# An antibody Fv against a bacterial carrier domain

The surface this Fv covers on its target, a bacterial carrier domain-containing protein, is mostly one helix and the loop that follows it. Aliphatic side chains form a hydrophobic patch there, beside a stretch rich in carboxylates.

Target: MKIKLLDAIREIRPDLEFDGSVDFALHGVLDSLDIVLLVDEIEATLGIEIEVSQINPDVFSSFVTLLAYLNESSQR

Starting Fv: VH: EVQLVESGGGLVQPGGSLRLSCAASGFSIGNRGMTWVRQAPGKGLEWVSVILALDVTFYADSVKGRFTISRHNSKNTLFLQMNSLRAEDTAVYYCARRPKGSKALVWGQGTTVTVSS VL: DIQMTQSPSSLSASVGDRVTITCRASQSIRRGLNWYQQKPGKAPKLLIFAASSLQTGAPSRFSGSGSGTDFTLTISSLQPEDFATYYCQQDRGKGRYTFGQGTKLEIK

Structure prediction before any mutation:
């Protein structure tokens, strides 16, 4: 999941440099259009549909918060 | 089984309006990316419009300001409202979706729009 | 928008021939290129996605290659059912997907 999510973020924002930190912030780094495009990329490449209610600042706060949500959603 | 069925095509005069429907079954259109593509007689494929998450939309320059893509989730249906139609809008209109885990398109059968005096 | 240019516009070939069709993007699309086959009166059918991945159910004689701006579709040994029009499509334009103009493959 981690590598696939990293690849998805890189598809949307190839200019971003990740140091591999789980604390990597997404809030203030991705704008609202970036988040919409990332939601679409996640569905297309990871096969996970994010509910509208989960497109929010808590889930999309950081790489680790988004990764945790996606891991729980795929197991559910 | 996943199906997309377009309807609402027909003959219309220039300047007129038409609304196309695309009924989805076997999946929820919900927050998914959905697309309209058209093909004029004897011509190639032309992307028309897309609707993404949170109903974010994009349009080809040739239709921007005249066409509106939308969806009605309780009816599981995608729409294309076409206003101020021109002869060059004459085409077969396909709706399409991306299968889970793919960015490629899976297509409906198409509905024909003819804009003629 | 990202412009997609296919070459050739049309091609005549015989059964058994090796055929190549090229597609060029006006800017890098990395590996975000798909190939479709369309027969008259039918909707397009996906053959290749992500530049080189064969779609489930597509014949193994079809292959794709390339990345960046230059891409190739190859049919290793042409069959009678392969006479059709082929389209490339980029899927990197942030929802603004565009197609090449098409390549019509005809029987010689």
């Amino acid at each position: 999941m981690k590598i696939k999510l990293l690849d998805a973020i890189r598809e949307i924002r190839p200019d971003l440099e990740f140091d591999g930190s789980v604390d990597f912030a997404l809030h203030g780094v991705l704008d609202s259009l970036d988040i919409v495009l990332l939601v679409d990329e996640i569905e297309a490449t990871l096969g996970i549909e994010i509910e509208v209610s989960q497109i929010n600042p808590d889930v999309f706060s950081s790489f680790v918060t988004l990764l945790a949500y996606l891991n729980e959603s795929s197991q559910r | 089984e996943v199906q997309l069925v377009e309807s609402g095509g027909g003959l219309v005069q220039p300047g007129g309006s038409l609304r196309l429907s695309c009924a989805a079954s076997g999946f929820s259109i919900g927050n998914r990316g959905m697309t309209w593509v058209r093909q004029a007689p004897g011509k190639g494929l032309e992307w028309v419009s897309v609707i993404l998450a949170l109903d974010v939309t994009f349009y080809a320059d040739s239709v921007k300001g005249r066409f509106t893509i939308s969806r009605h989730n309780s009816k599981n249906t995608l729409f294309l409202q076409m206003n101020s139609l021109r002869a060059e809008d004459t085409a077969v209109y396909y709706c399409a979706r991306r299968p889970k885990g793919s960015k490629a398109l899976v297509w409906g059968q198409g509905t024909t729009v003819t804009v003629s005096s | 928008d990202i412009q997609m240019t296919q070459s050739p516009s049309s091609l005549s070939a015989s059964v058994g021939d090796r055929v190549t069709i090229t597609c060029r993007a006006s800017q890098s699309i990395r590996r975000g290129l798909n190939w479709y086959q369309q027969k008259p009166g039918k909707a397009p059918k996906l053959l290749i996605f992500a530049a080189s991945s064969l779609q489930t159910g597509a014949p193994s004689r079809f292959s794709g290659s390339g990345s960046g701006t230059d891409f190739t579709l190859t049919i290793s040994s042409l069959q009678p059912e392969d006479f059709a029009t082929y389209y490339c499509q980029q899927d990197r334009g942030k929802g603004r997907y565009t197609f090449g103009q098409g390549t019509k493959l005809e029987i010689k």

Numbering is sequential along each chain. At the start, heavy CDR-H2 covers target Val36, Val39 and Ile55. Heavy Arg32 pairs with target Glu43 and Glu49, heavy Arg98 with target Asp40, and light Arg30 and Arg92 with target Glu11. All structures and binding effects here are computed, and only experiments could confirm them. Each trial is compared with the reference, the best design up to that point.

## Heavy-chain loops along the helix

Trial 1 makes heavy Gly30→Ser in CDR-H1, where the glycine grazes target Glu49. The mutation is predicted to be harmless but brings no gain, so it is not kept. The serine finds no lasting partner on the target, which probably explains the indifference.

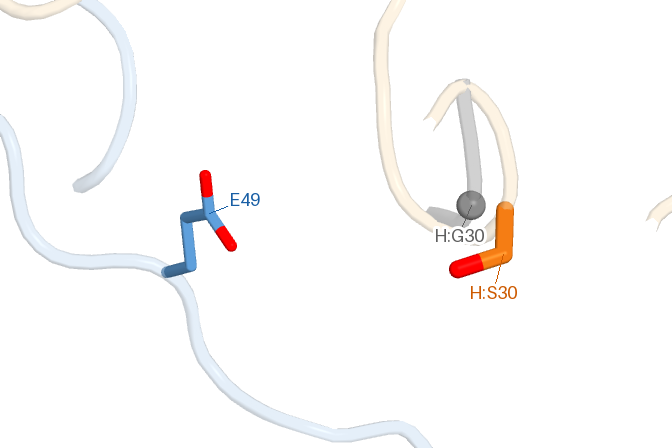
Heavy Gly30→Ser near target Glu49, with the old residue in gray, the new one in orange and the target in blue. Dashes in these pictures mark polar contacts in a single prediction; the description keeps to bonds found in a majority of the models.

Trial 2 combines heavy Gly33→Arg and Gly101→His. The first glycine lightly contacts target Asp40 and Glu43, the second target Gly47. Computed binding goes up, and the double mutant becomes the reference. Heavy Arg33 forms a salt bridge with target Asp40, heavy His101 rests against target Gly47, and heavy Lys103 now meets target Ala44. The new charge pair is a plausible cause, though this trial cannot separate the two mutations.

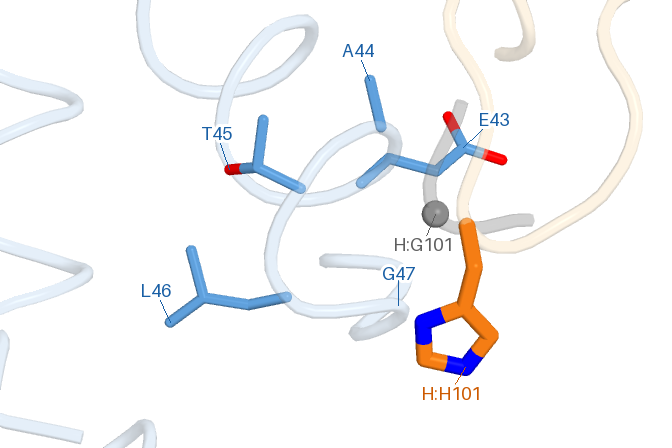
Heavy Gly101→His beside the target segment from Glu43 to Gly47.

Trial 3 pairs heavy Leu54→Ile with heavy Arg98→Tyr. The leucine lies against target Val36 and Ile55. The arginine forms salt bridges with target Asp40 and Glu43, hydrogen-bonds to the Asp40 backbone and touches Ala44. The variant scores far below the reference and is dropped. It cannot be placed reliably on the target, so there are no new contacts to read. Lost charge, altered branching in the hydrophobic patch, or both could be responsible.

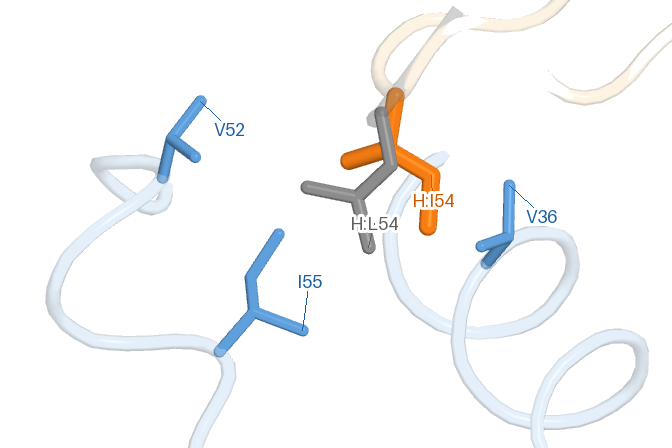
Heavy Leu54→Ile with target Val36, Val52 and Ile55.

## The light-chain edge

Trial 4 reverses a charge in CDR-L3 with light Arg92→Asp, where the arginine forms salt bridges with target Glu11 and Glu41. This is expected to help, and it is carried forward. The aspartate has no stable target contact, but light Arg31 settles against target Glu11, heavy Arg32 gains a salt bridge to target Glu51, and heavy His101 makes a main-chain hydrogen bond with target Glu43. The benefit seems indirect: removing one of several light-chain arginines may let the Fv seat itself better.

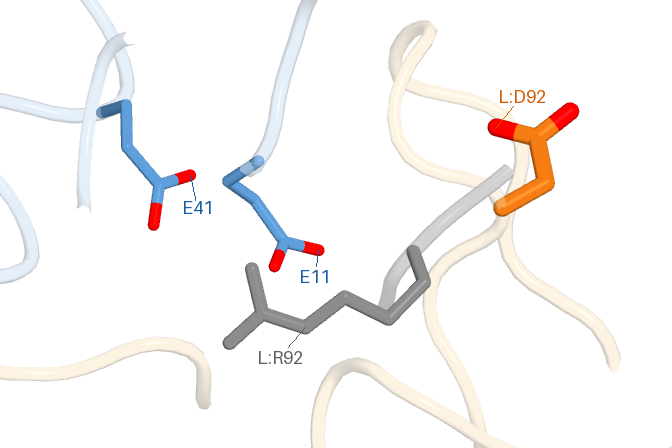
Light Arg92→Asp with target Glu11 and Glu41.

Trial 5 makes light Lys94→Tyr, replacing a side chain that only brushes target Leu37. By the model, this variant is much less likely to bind, and the lysine stays. The ring lies against target Leu33 and Leu37, but heavy Arg32 loses its bonds to target Glu51 and the Ile50 backbone, and heavy Arg98 leaves target Ala44. The added hydrophobic contact may pull the heavy chain out of position.

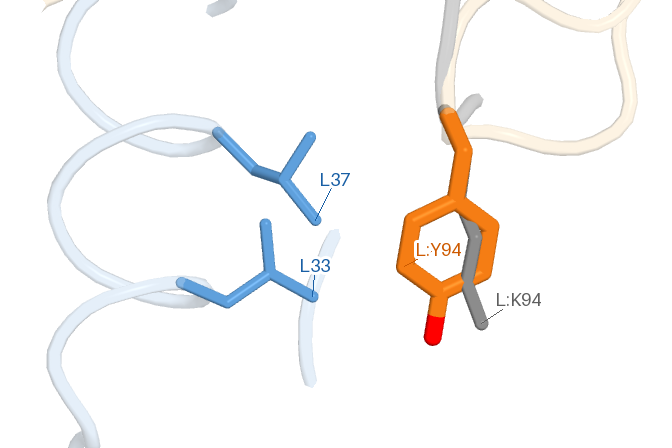
Light Lys94→Tyr with target Leu33 and Leu37.

## The end of the helix and the hydrophobic patch

Trial 6 restores the starting residue in CDR-H3 with heavy His101→Gly. The histidine touches target Leu46 and Gly47, and its backbone hydrogen-bonds to those of target Glu43 and Ala44. The variant scores above the reference and replaces it. Glycine keeps only the bond to Glu43, and heavy Arg98 loses its hydrogen bond to the target Asp40 backbone, so the contacts do not explain the gain. The result does suggest that heavy Arg33 was the useful half of trial 2.

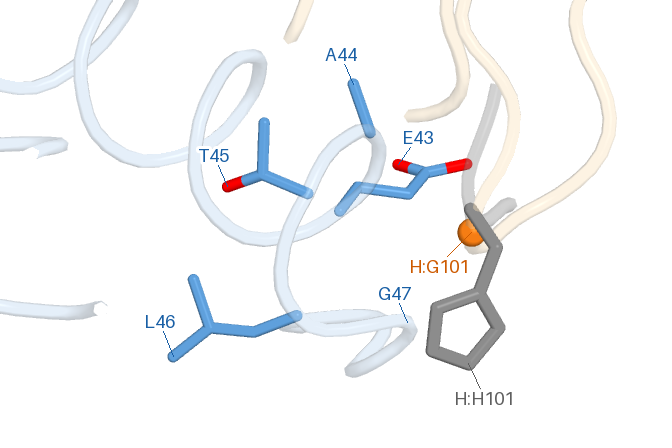
Heavy His101→Gly beside target Glu43, Ala44, Thr45, Leu46 and Gly47.

Trial 7 adds one carbon with heavy Val56→Ile, at a CDR-H2 position resting on target Val36. Computed binding goes down, so valine is retained. Isoleucine touches the same residue, and heavy Arg98 regains its bond to the target Asp40 backbone. Neither accounts for the drop, though the larger side chain may fit less comfortably.

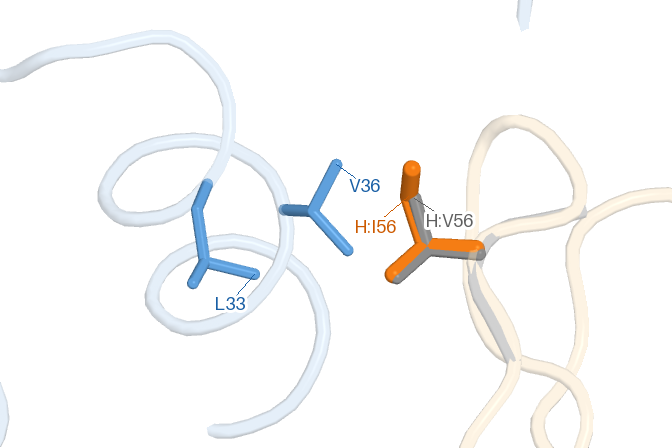
Heavy Val56→Ile with target Leu33 and Val36.

In trial 8, heavy Lys103→Glu replaces a lysine in marginal contact with target Thr45. The mutation is predicted to be very harmful and is discarded. Glutamate skims target Ala44 and Thr45, and heavy Leu54 loses target Val52, although heavy Arg98 recovers its bond to the target Asp40 backbone. Repulsion from the acidic surface is a likely reason, since charges interact without touching.

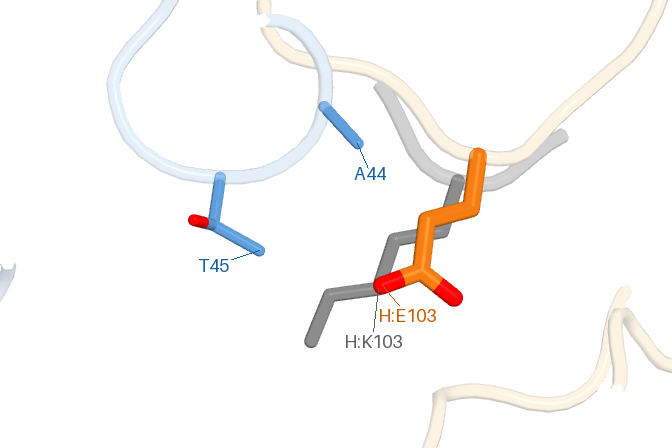
Heavy Lys103→Glu with target Ala44 and Thr45.

Trial 9 tests heavy Ser102→Asn, where the serine shares a main-chain hydrogen bond with target Ala44. This is expected to hurt, and the reference stands. Asparagine keeps the same bond, so the contacts offer no explanation. A small residue may simply suit this close approach of two backbones.

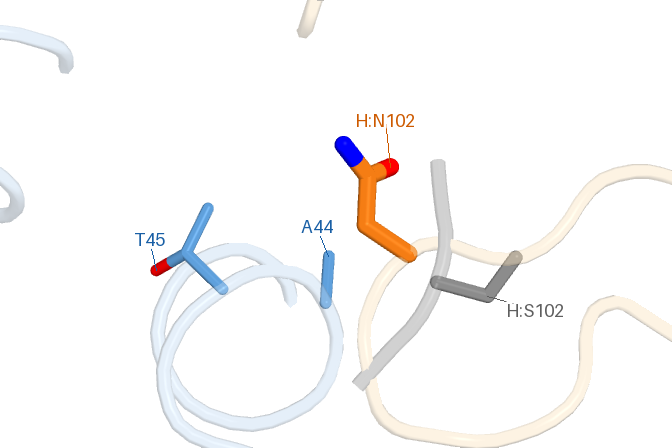
Heavy Ser102→Asn beside target Ala44 and Thr45.

Trial 10 joins heavy Leu54→Val to heavy Gly101→Thr. The leucine spans target Val36, Val52 and Ile55, while the glycine bonds to the backbone of target Glu43. Computed binding falls steeply, and neither mutation is kept. No dependable bound arrangement emerges. Valine may be too short to cover the patch, or threonine may strain CDR-H3, but the blame cannot be divided.

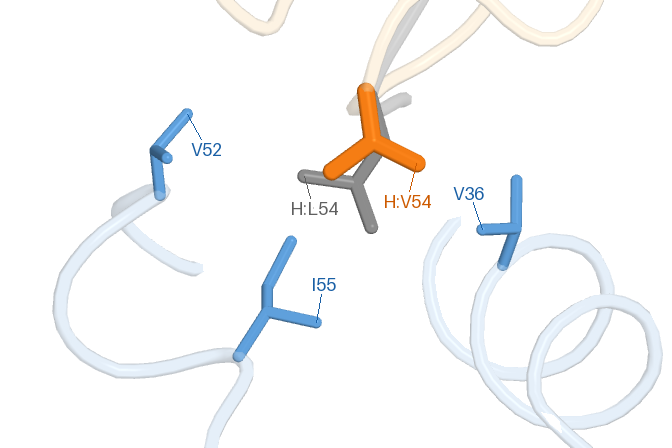
Heavy Leu54→Val with target Val36, Val52 and Ile55.

## The acidic stretch and its surroundings

Trial 11 makes heavy Asn31→Tyr and heavy Lys103→Ser. The asparagine hydrogen-bonds to the target Ile50 backbone and touches Val52, while the lysine just reaches target Thr45. The pair scores far below the reference and is set aside. Tyrosine keeps Val52 but not the hydrogen bond, serine has no regular partner, and heavy Arg32 loses target Glu43 and Ile50. Elsewhere, heavy Phe58 meets target Leu37, and light Arg30 and Arg31 pair with target Glu41 and Asp40, respectively. This looks like a shift of the whole Fv, which either mutation could cause.

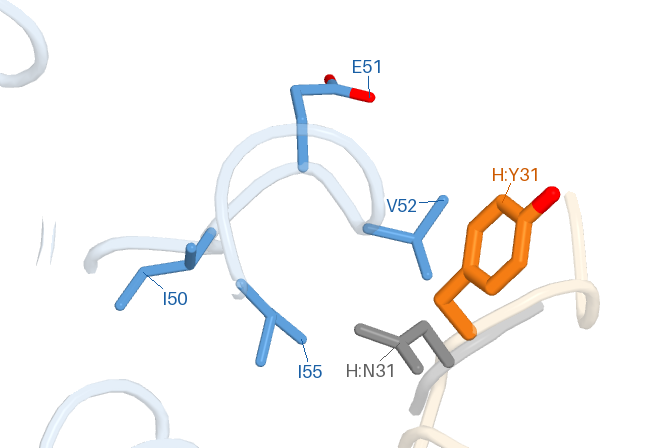
Heavy Asn31→Tyr with target Ile50, Glu51, Val52 and Ile55.

Trial 12 exchanges one cation for another, heavy Arg98→Lys. The arginine pairs with target Asp40 and leans on Ala44. The mutation is expected to hurt badly and is not adopted. Lysine makes no salt bridge and only grazes Ala44. Heavy Arg33 closes on target Asp40 and light Arg30 trades target Glu11 for Pro14, while heavy Arg32 loses target Glu51 and heavy Leu54 loses target Val52. Charge alone appears insufficient here without the reach and hydrogen-bonding geometry of the guanidinium group.

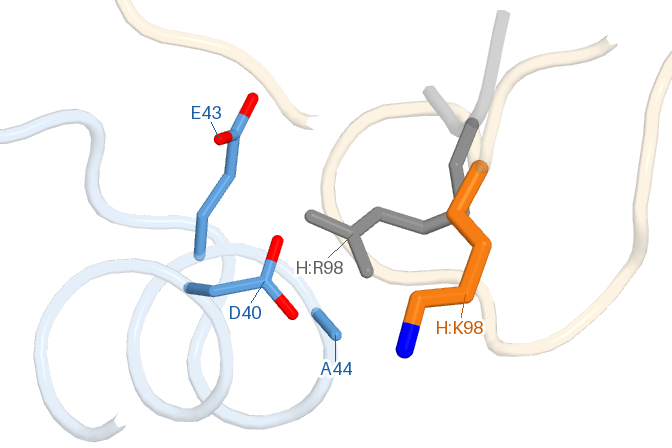
Heavy Arg98→Lys with target Asp40, Glu43 and Ala44.

Trial 13, heavy Arg98→Val, puts a short hydrophobic residue at the same position opposite target Asp40 and Ala44. The model makes this variant far less likely to bind, so arginine remains. Valine scarcely reaches Ala44. Heavy Arg33 again presses against target Asp40, but heavy Arg32 loses target Ile50 and Glu51, and heavy Lys100 loses target Glu49. Heavy Arg98 therefore seems to help position its neighbors as well as supply a salt bridge.

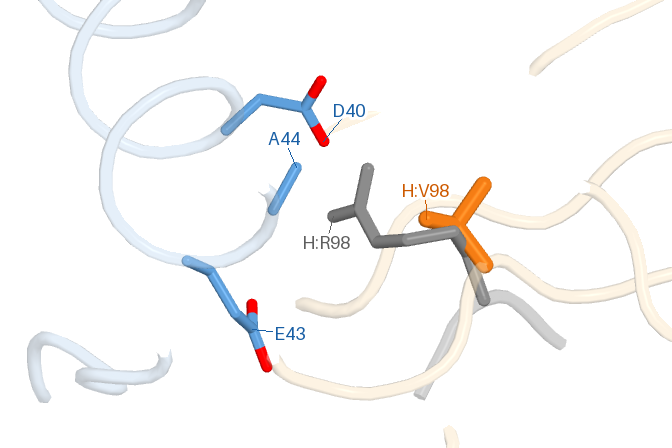
Heavy Arg98→Val with target Asp40, Glu43 and Ala44.

Trial 14 makes light Ser53→Asn in CDR-L2, where the serine has no persistent target contact. Computed binding is essentially unchanged, and the reference is kept. Asparagine also stays clear of the target, presumably too distant for a small polar exchange to matter.

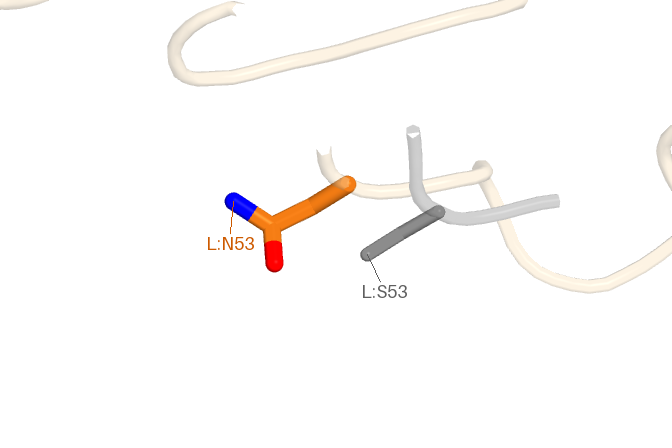
Light Ser53→Asn, with no target residue close enough to be drawn.

Trial 15 makes heavy Lys100→Glu, where the lysine lies along target Gly47 and Glu49. This is predicted to be strongly harmful and is not carried forward. Glutamate holds no steady contact, heavy Asn31 and Arg32 both lose the target Ile50 backbone, and the salt bridge from heavy Arg32 to target Glu51 breaks. A carboxylate next to target Glu49 probably repels the loop that holds all these partners.

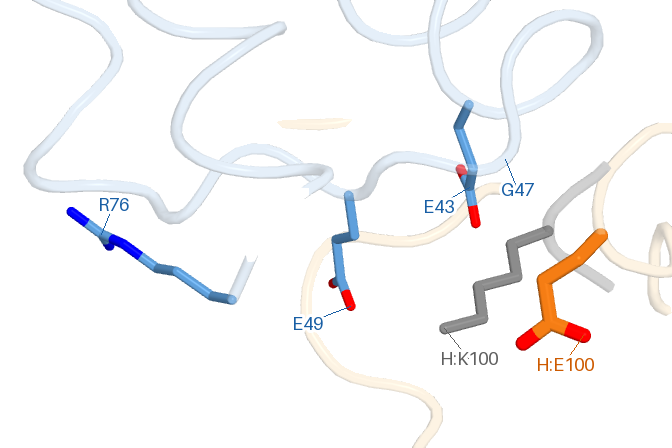
Heavy Lys100→Glu with target Glu43, Gly47, Glu49 and Arg76.

## The interface as a whole

The best design is the reference from trial 6, which differs from the start by heavy Gly33→Arg and light Arg92→Asp. It scores far above the starting Fv, and its interface is predicted with confidence.

Final Fv: VH: EVQLVESGGGLVQPGGSLRLSCAASGFSIGNRRMTWVRQAPGKGLEWVSVILALDVTFYADSVKGRFTISRHNSKNTLFLQMNSLRAEDTAVYYCARRPKGSKALVWGQGTTVTVSS VL: DIQMTQSPSSLSASVGDRVTITCRASQSIRRGLNWYQQKPGKAPKLLIFAASSLQTGAPSRFSGSGSGTDFTLTISSLQPEDFATYYCQQDDGKGRYTFGQGTKLEIK

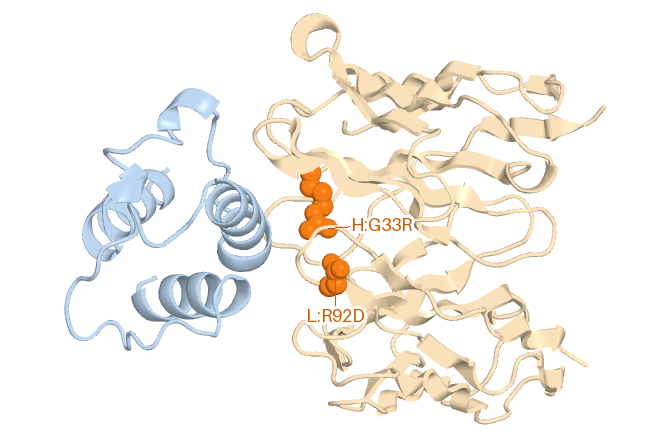
The final complex, with the target in pale blue, the Fv in pale orange and the side chains that differ from the start as orange spheres.

The predictions favor a positively charged heavy chain over the target's acidic stretch. Heavy Arg33 and Arg98 share target Asp40, heavy Arg32 engages target Glu43, Glu49 and Glu51, and heavy Lys100 and Lys103 lie alongside. Heavy Asn31 and Arg32 hold the target Ile50 backbone, while the small heavy Gly101 and Ser102 make main-chain bonds at the end of the helix. The hydrophobic patch takes aliphatic side chains: heavy Leu52, Ala53, Leu54 and Val56. On the light chain, Arg30 and Arg31 attend to target Glu11, with Arg31 also reaching Glu41, and aspartate is preferred to arginine at light position 92, so more positive charge is not always better.

The predictions disfavor glutamate at heavy positions 100 and 103, replacing heavy Arg98 even with lysine, and added bulk at heavy positions 56, 101 and 102. They also argue against an aromatic ring at light position 94, where a new contact at the edge comes at the expense of the heavy chain's polar network.